# Substitutions in an antibody Fv against a PAS domain-containing protein

The target is a PAS domain-containing protein from *Sorangium cellulosum*.

Target sequence: MGTKDRVEDWHDVLDNASLGVHLVDANGKILWANKLELELLGYTREEYINRHVADFHVDKDVIDQILCSLAGTSKLASYPARLRAKDGSMKHVLINSSVFKRDGQFVHSRCFTSFISETVYEQLKSEMLRGRRAG

Starting Fv, numbered sequentially along each chain: VH: QVQLQQSGPELVRPGVSVKISCKGSGYTFADHLMHWVKQSHAESLEWIGVIAPLLGATNYNQKFKDKATMTVDISSSTAYLELARLTSEDSAIYYCARLISTSYKKSYWGQGTLVTVSS VL: DIVMTQTPKFLLVSAGDKVTITCKASQSIDNRLTWYQQKPGQSPKLLIYYASKRHTGVPDRFTGSGYGTDFTFTISTVQAEDLAVYFCQQSYAFPYTFGGGTKVEIK

All structures and binding effects described here are inferred by computation, not measured.

## Heavy L33P and V50D

Heavy L33 lies against target D64, Q65 and C68, and heavy V50 also meets C68. What happens with proline and aspartate in their places?

Computed binding drops sharply, and the starting sequence remains the working design. No reliable pose emerges. Proline may distort CDR-H1, or aspartate may bury a charge beside the cysteine.

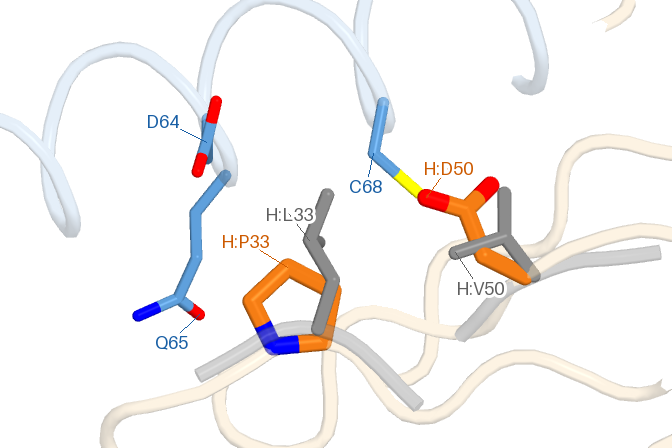
Heavy L33P and V50D beside target D64, Q65 and C68, with old side chains gray, new ones orange and target residues blue. Here and below, any dashes link polar atoms that lie close in one sampled model; the discussion ignores those that don't recur across predictions.

## Heavy L33I and Y104W

Heavy Y104, in CDR-H3, has no consistent target contact. How does tryptophan fare there, paired with isoleucine at heavy 33?

This variant outperforms in silico and becomes the working design. I33 keeps target D64 and Q65 but leaves C68, while W104 grazes K60 and D64. Either a better aliphatic fit or the larger ring could be responsible.

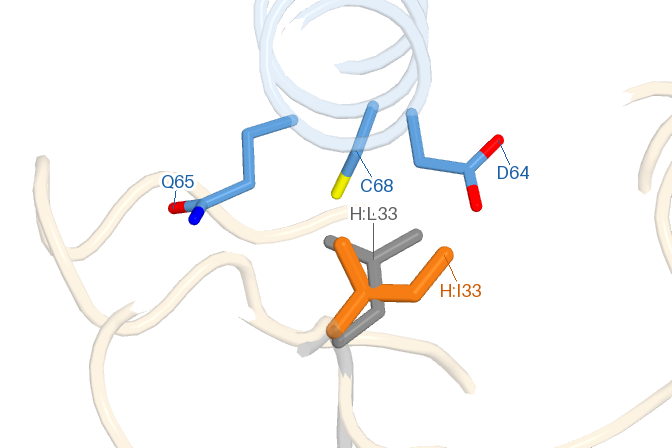
Heavy L33I with target D64, Q65 and C68.

## Light Y92F

Light Y92, in CDR-L3, rests on target N27. Does removing its hydroxyl matter?

The substitution is predicted to be neutral and is not kept. Phenylalanine rests on N27 too, suggesting the hydroxyl contributes little.

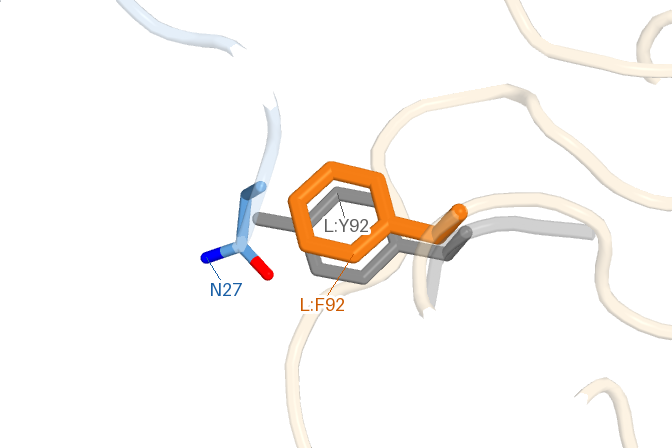
Light Y92F with target N27.

## Heavy P53E and T102Y

Heavy P53 hydrogen-bonds through backbone to target R132, and heavy T102 touches target H52. What do glutamate and tyrosine bring?

Computed binding hardly moves, so the working design stands. E53 only brushes target Q65 and R132. Y102 covers target H52, A54 and D55 and hydrogen-bonds to D55. Gains at one site may offset losses at the other.

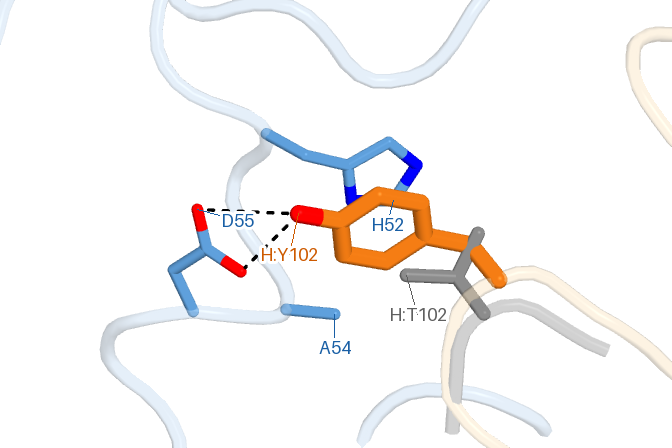
Heavy T102Y with target H52, A54 and D55.

## Heavy I33F

Heavy I33 sits against target D64 and Q65. How does an aromatic ring do here?

It ranks far worse and is dropped. The model finds no dependable pose, probably because phenylalanine is too bulky for a spot so close to the target helix.

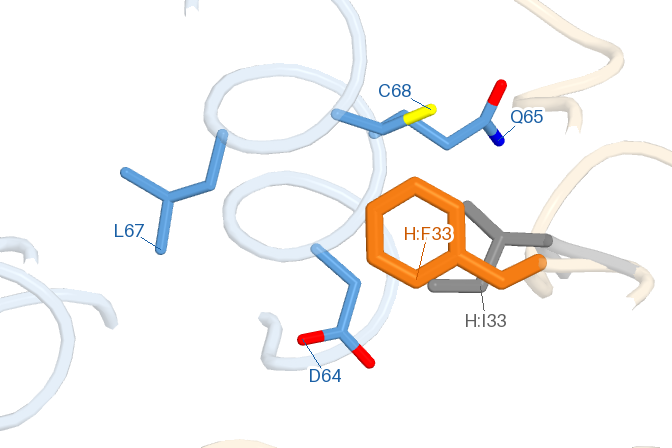
Heavy I33F, laid onto the earlier design's pose, with target D64, Q65, L67 and C68.

## Heavy I33L and light F94M

Light F94 touches target A71. What if it becomes methionine while heavy 33 returns to leucine?

The pair is predicted to be strongly deleterious and is discarded. L33 regains target C68, but M94 only skims that cysteine, and heavy N59 loses its packing on A71. Flexible methionine may fill the space less well than a ring, though the reversion could share the cost.

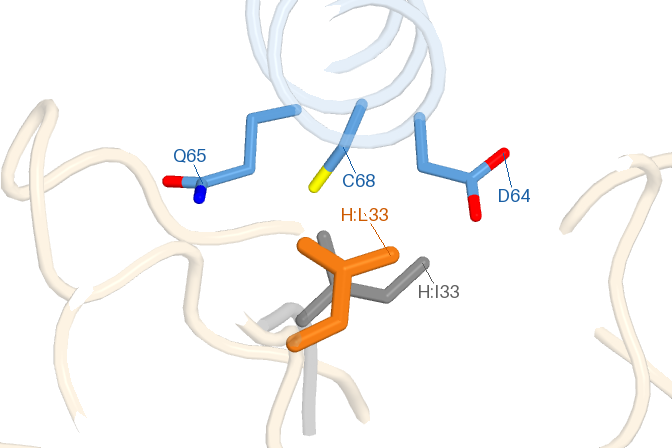
Heavy I33L with target D64, Q65 and C68.

## Light Y92L

Light 92 is still a tyrosine against target N27. What does leucine do?

Computed binding goes up, and the working design takes on L92. Contact with N27 persists, and heavy T102 gains a hydrogen bond to target H52. A smaller, still hydrophobic side chain may let the neighboring loops settle better.

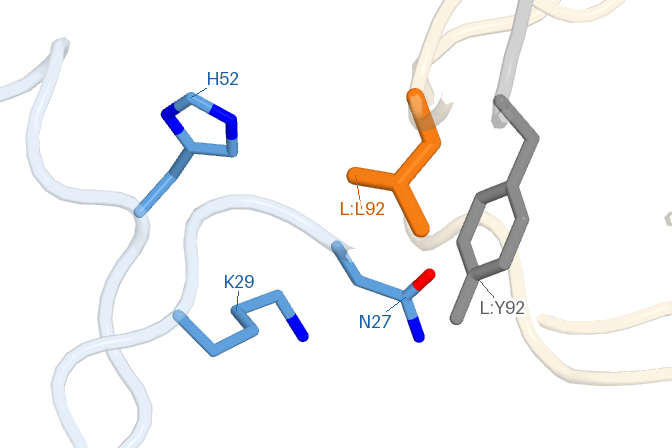
Light Y92L with target N27, K29 and H52.

## Light D30S

Light D30, in CDR-L1, forms a salt bridge with target K29. How does serine compare?

The variant is less likely to bind, by the model, so D30 stays. Serine makes no lasting target contact. Being short and uncharged, it presumably cannot replace the attraction to lysine.

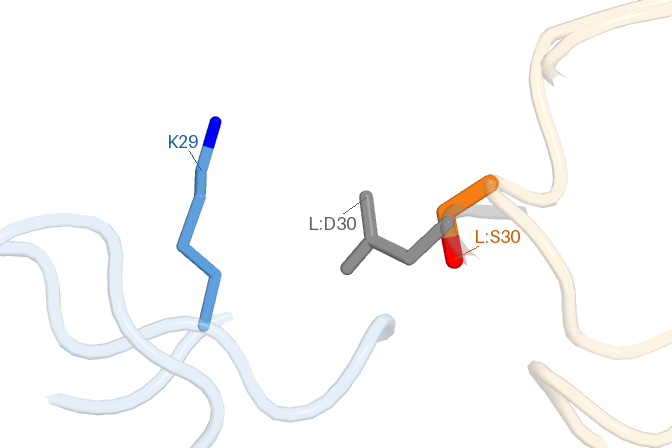
Light D30S with target K29.

## Light L92H

What follows when histidine replaces light L92 against target N27?

It underperforms badly in silico, and leucine is retained. Histidine still touches N27, while heavy W104 loses target K60. The contacts don't fully explain so large a drop, but with tyrosine and phenylalanine tolerated, polarity is a likelier problem than ring size.

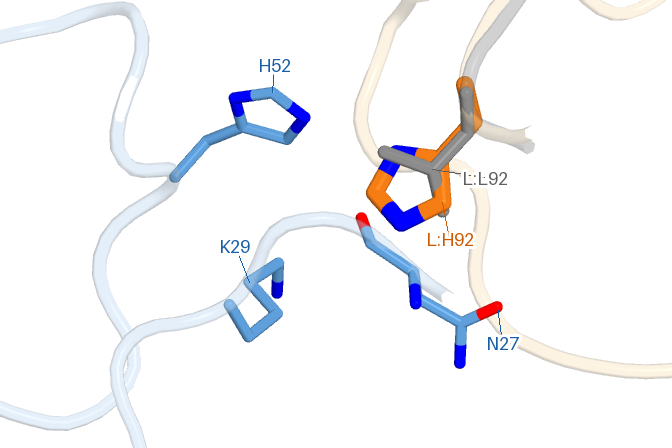
Light L92H with target N27, K29 and H52.

## Light L92T and F94W

Light L92 meets target N27, and light F94 now lies on C68 and A71. What comes of shrinking the first and enlarging the second?

Computed binding falls steeply, and neither substitution is kept. W94 extends to target L67, but T92 scarcely reaches N27, and heavy W104 leaves K60. Lost hydrophobic bulk at 92, crowding at 94, or both may be the cause.

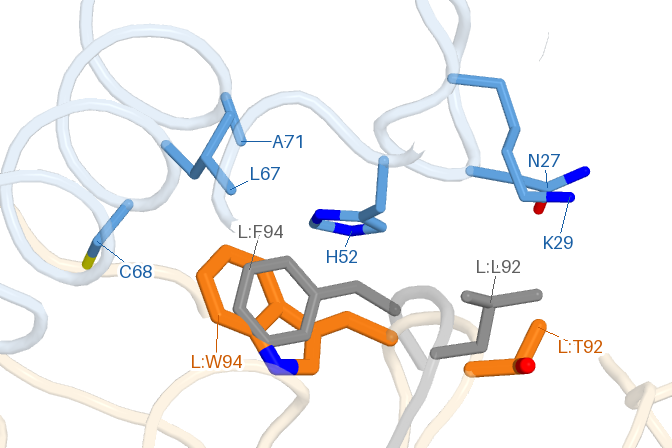
Light F94W and L92T with target N27, L67, C68 and A71.

## Heavy T102K

Heavy T102 both touches and hydrogen-bonds to target H52. What does a long, positive side chain do there?

Lysine ranks much worse and is set aside. It lies on target H52 and A54 and even forms a salt bridge with D55, though the hydrogen bond to H52 goes. Stripping water from the charge may cost more than the bridge returns.

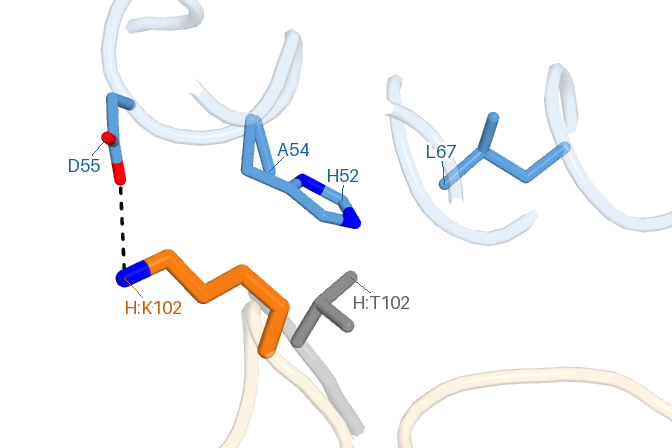
Heavy T102K with target H52, A54 and D55.

## Heavy I51L

Heavy I51, in CDR-H2, makes only glancing contact with target C68. Does its isomer behave differently?

The variant ranks about level, and I51 stays. Leucine is just as marginal to the interface, which probably explains the result, although heavy L55 picks up target Q65 and L76.

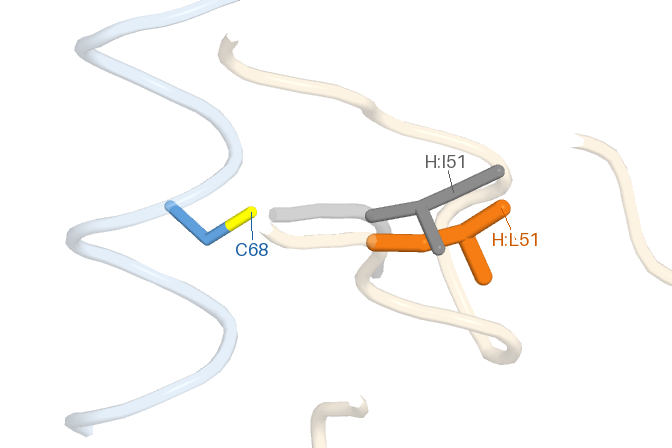
Heavy I51L with target C68.

## Heavy L54A and T102V

Heavy L54 touches target Y79, M128 and R132, with a backbone hydrogen bond to Q65. Heavy T102 engages target H52. What happens with alanine and valine?

Together they are predicted to be beneficial, and both enter the working design. Heavy A54 keeps only R132, and V102 touches H52 without a hydrogen bond. Heavy L55 gains target Q65 and heavy N59 gains G72. Trimming 54 may let CDR-H2 settle, or valine may suit the histidine ring; neither is tested alone.

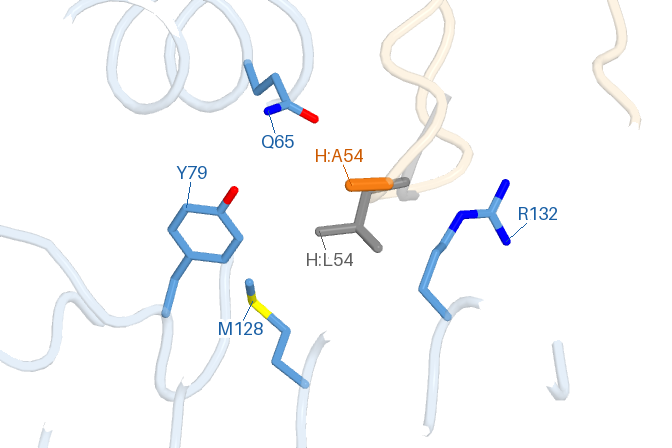
Heavy L54A with target Q65, Y79, M128 and R132.

## Heavy L55F and S103V

Heavy L55 nestles among target Q65, L76 and Y79. Heavy S103 touches K60 and hydrogen-bonds to D64. How do phenylalanine and valine fare?

By the model, this variant is far less likely to bind, and it goes no further. F55 keeps Y79 and reaches M128 but gives up Q65 and L76. V103 lies on K60 and D64 with no hydroxyl for the carboxylate. Either loss could matter.

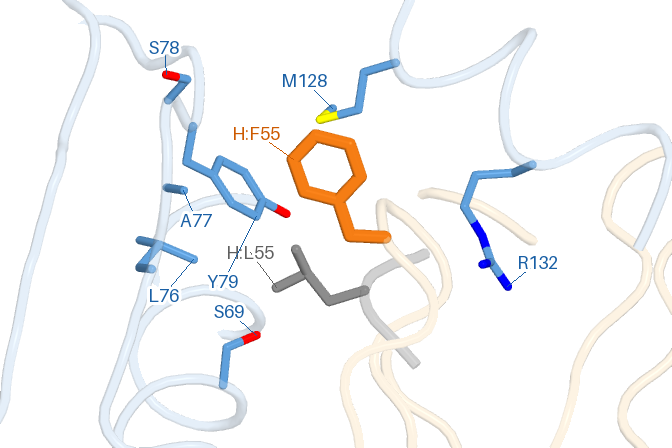
Heavy L55F with target L76, Y79 and M128.

## Heavy A57R and light L92S

Heavy A57 rests on target S69, and light L92 on N27. What is the effect of arginine and serine?

Computed binding goes down a long way, leaving the working design unchanged. R57 keeps S69 and hydrogen-bonds to the backbone of target K75. S92 just grazes target A26 and N27, and heavy W104 loses K60. This echoes the histidine and threonine variants at light 92, although arginine may also contribute.

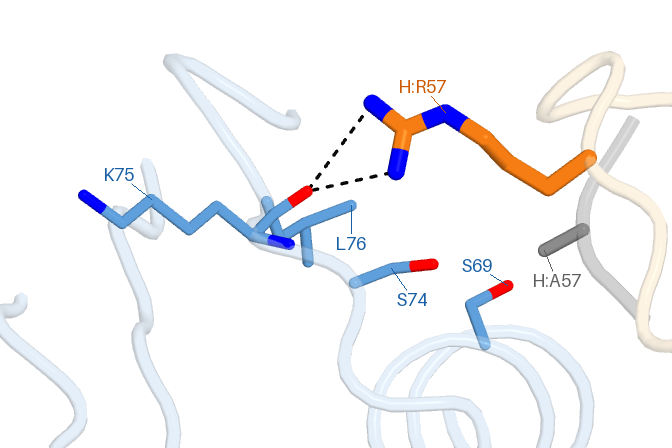
Heavy A57R with target S69, S74, K75 and L76.

## Heavy D31T and V50F

Heavy D31 has a backbone hydrogen bond to target Q65 and sits near the like-charged D61. Heavy V50 touches C68. What do threonine and phenylalanine change?

The variant underperforms in silico and is not adopted. T31 hydrogen-bonds to D61 and F50 reaches C68 and G72, but the pose shifts. Heavy I33, A52 and A57 lose target D64, C68 and S69, respectively. The ring may displace the helix enough to outweigh any relief of repulsion.

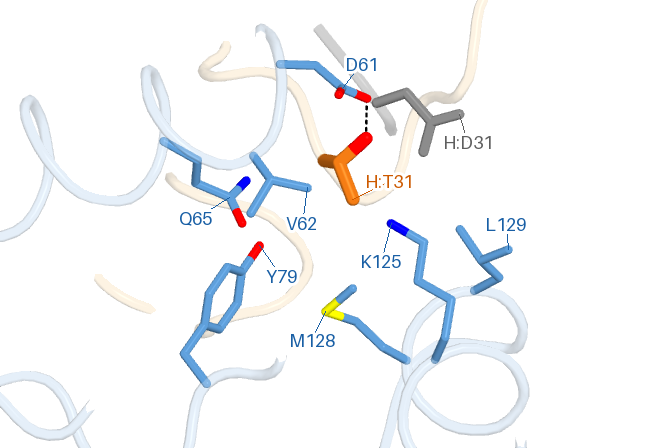
Heavy D31T with target D61, V62 and Q65.

## The resulting design

The best design carries heavy L33I, L54A, T102V and Y104W, plus light Y92L. It ranks far better than the start, with a moderately confident predicted interface.

Final sequences: VH: QVQLQQSGPELVRPGVSVKISCKGSGYTFADHIMHWVKQSHAESLEWIGVIAPALGATNYNQKFKDKATMTVDISSSTAYLELARLTSEDSAIYYCARLISVSWKKSYWGQGTLVTVSS VL: DIVMTQTPKFLLVSAGDKVTITCKASQSIDNRLTWYQQKPGQSPKLLIYYASKRHTGVPDRFTGSGYGTDFTFTISTVQAEDLAVYFCQQSLAFPYTFGGGTKVEIK

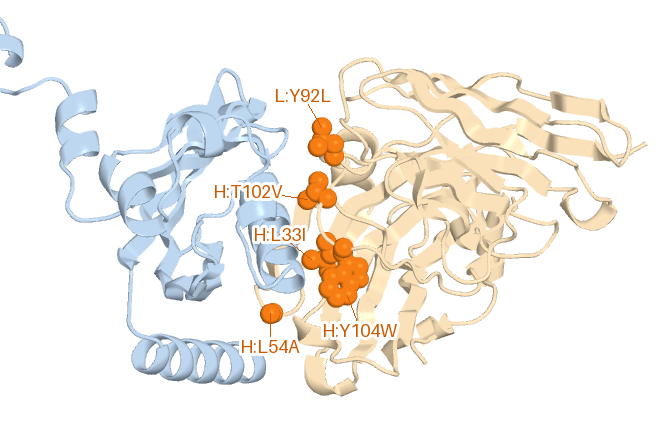
The final complex, with the target pale blue, the binder pale orange and side chains that differ from the start as orange spheres.

## What this target wants from a binder

The predictions favor compact side chains along the target helix around D64, Q65 and C68: isoleucine at heavy 33, valine at 50 and alanine at 52 and 57. Heavy L55 covers target Q65, L76 and Y79, and light F94 covers C68 and A71.

Against target N27, they favor a hydrophobic residue at light 92, with leucine the best tried. Heavy A54, V102 and W104, facing target R132, H52 and K60, are supported only in paired substitutions. Among polar contacts, they favor keeping an acid at light 30 for target K29 and, less directly, the heavy S101 and S103 hydrogen bonds to D64.

They argue against phenylalanine at heavy 33, histidine at light 92 and lysine at heavy 102. Paired substitutions also cast doubt on small polar residues at light 92, proline at heavy 33, charge or bulk at heavy 50, and replacing light F94. A new salt bridge or hydrogen bond does not by itself mean better predicted binding.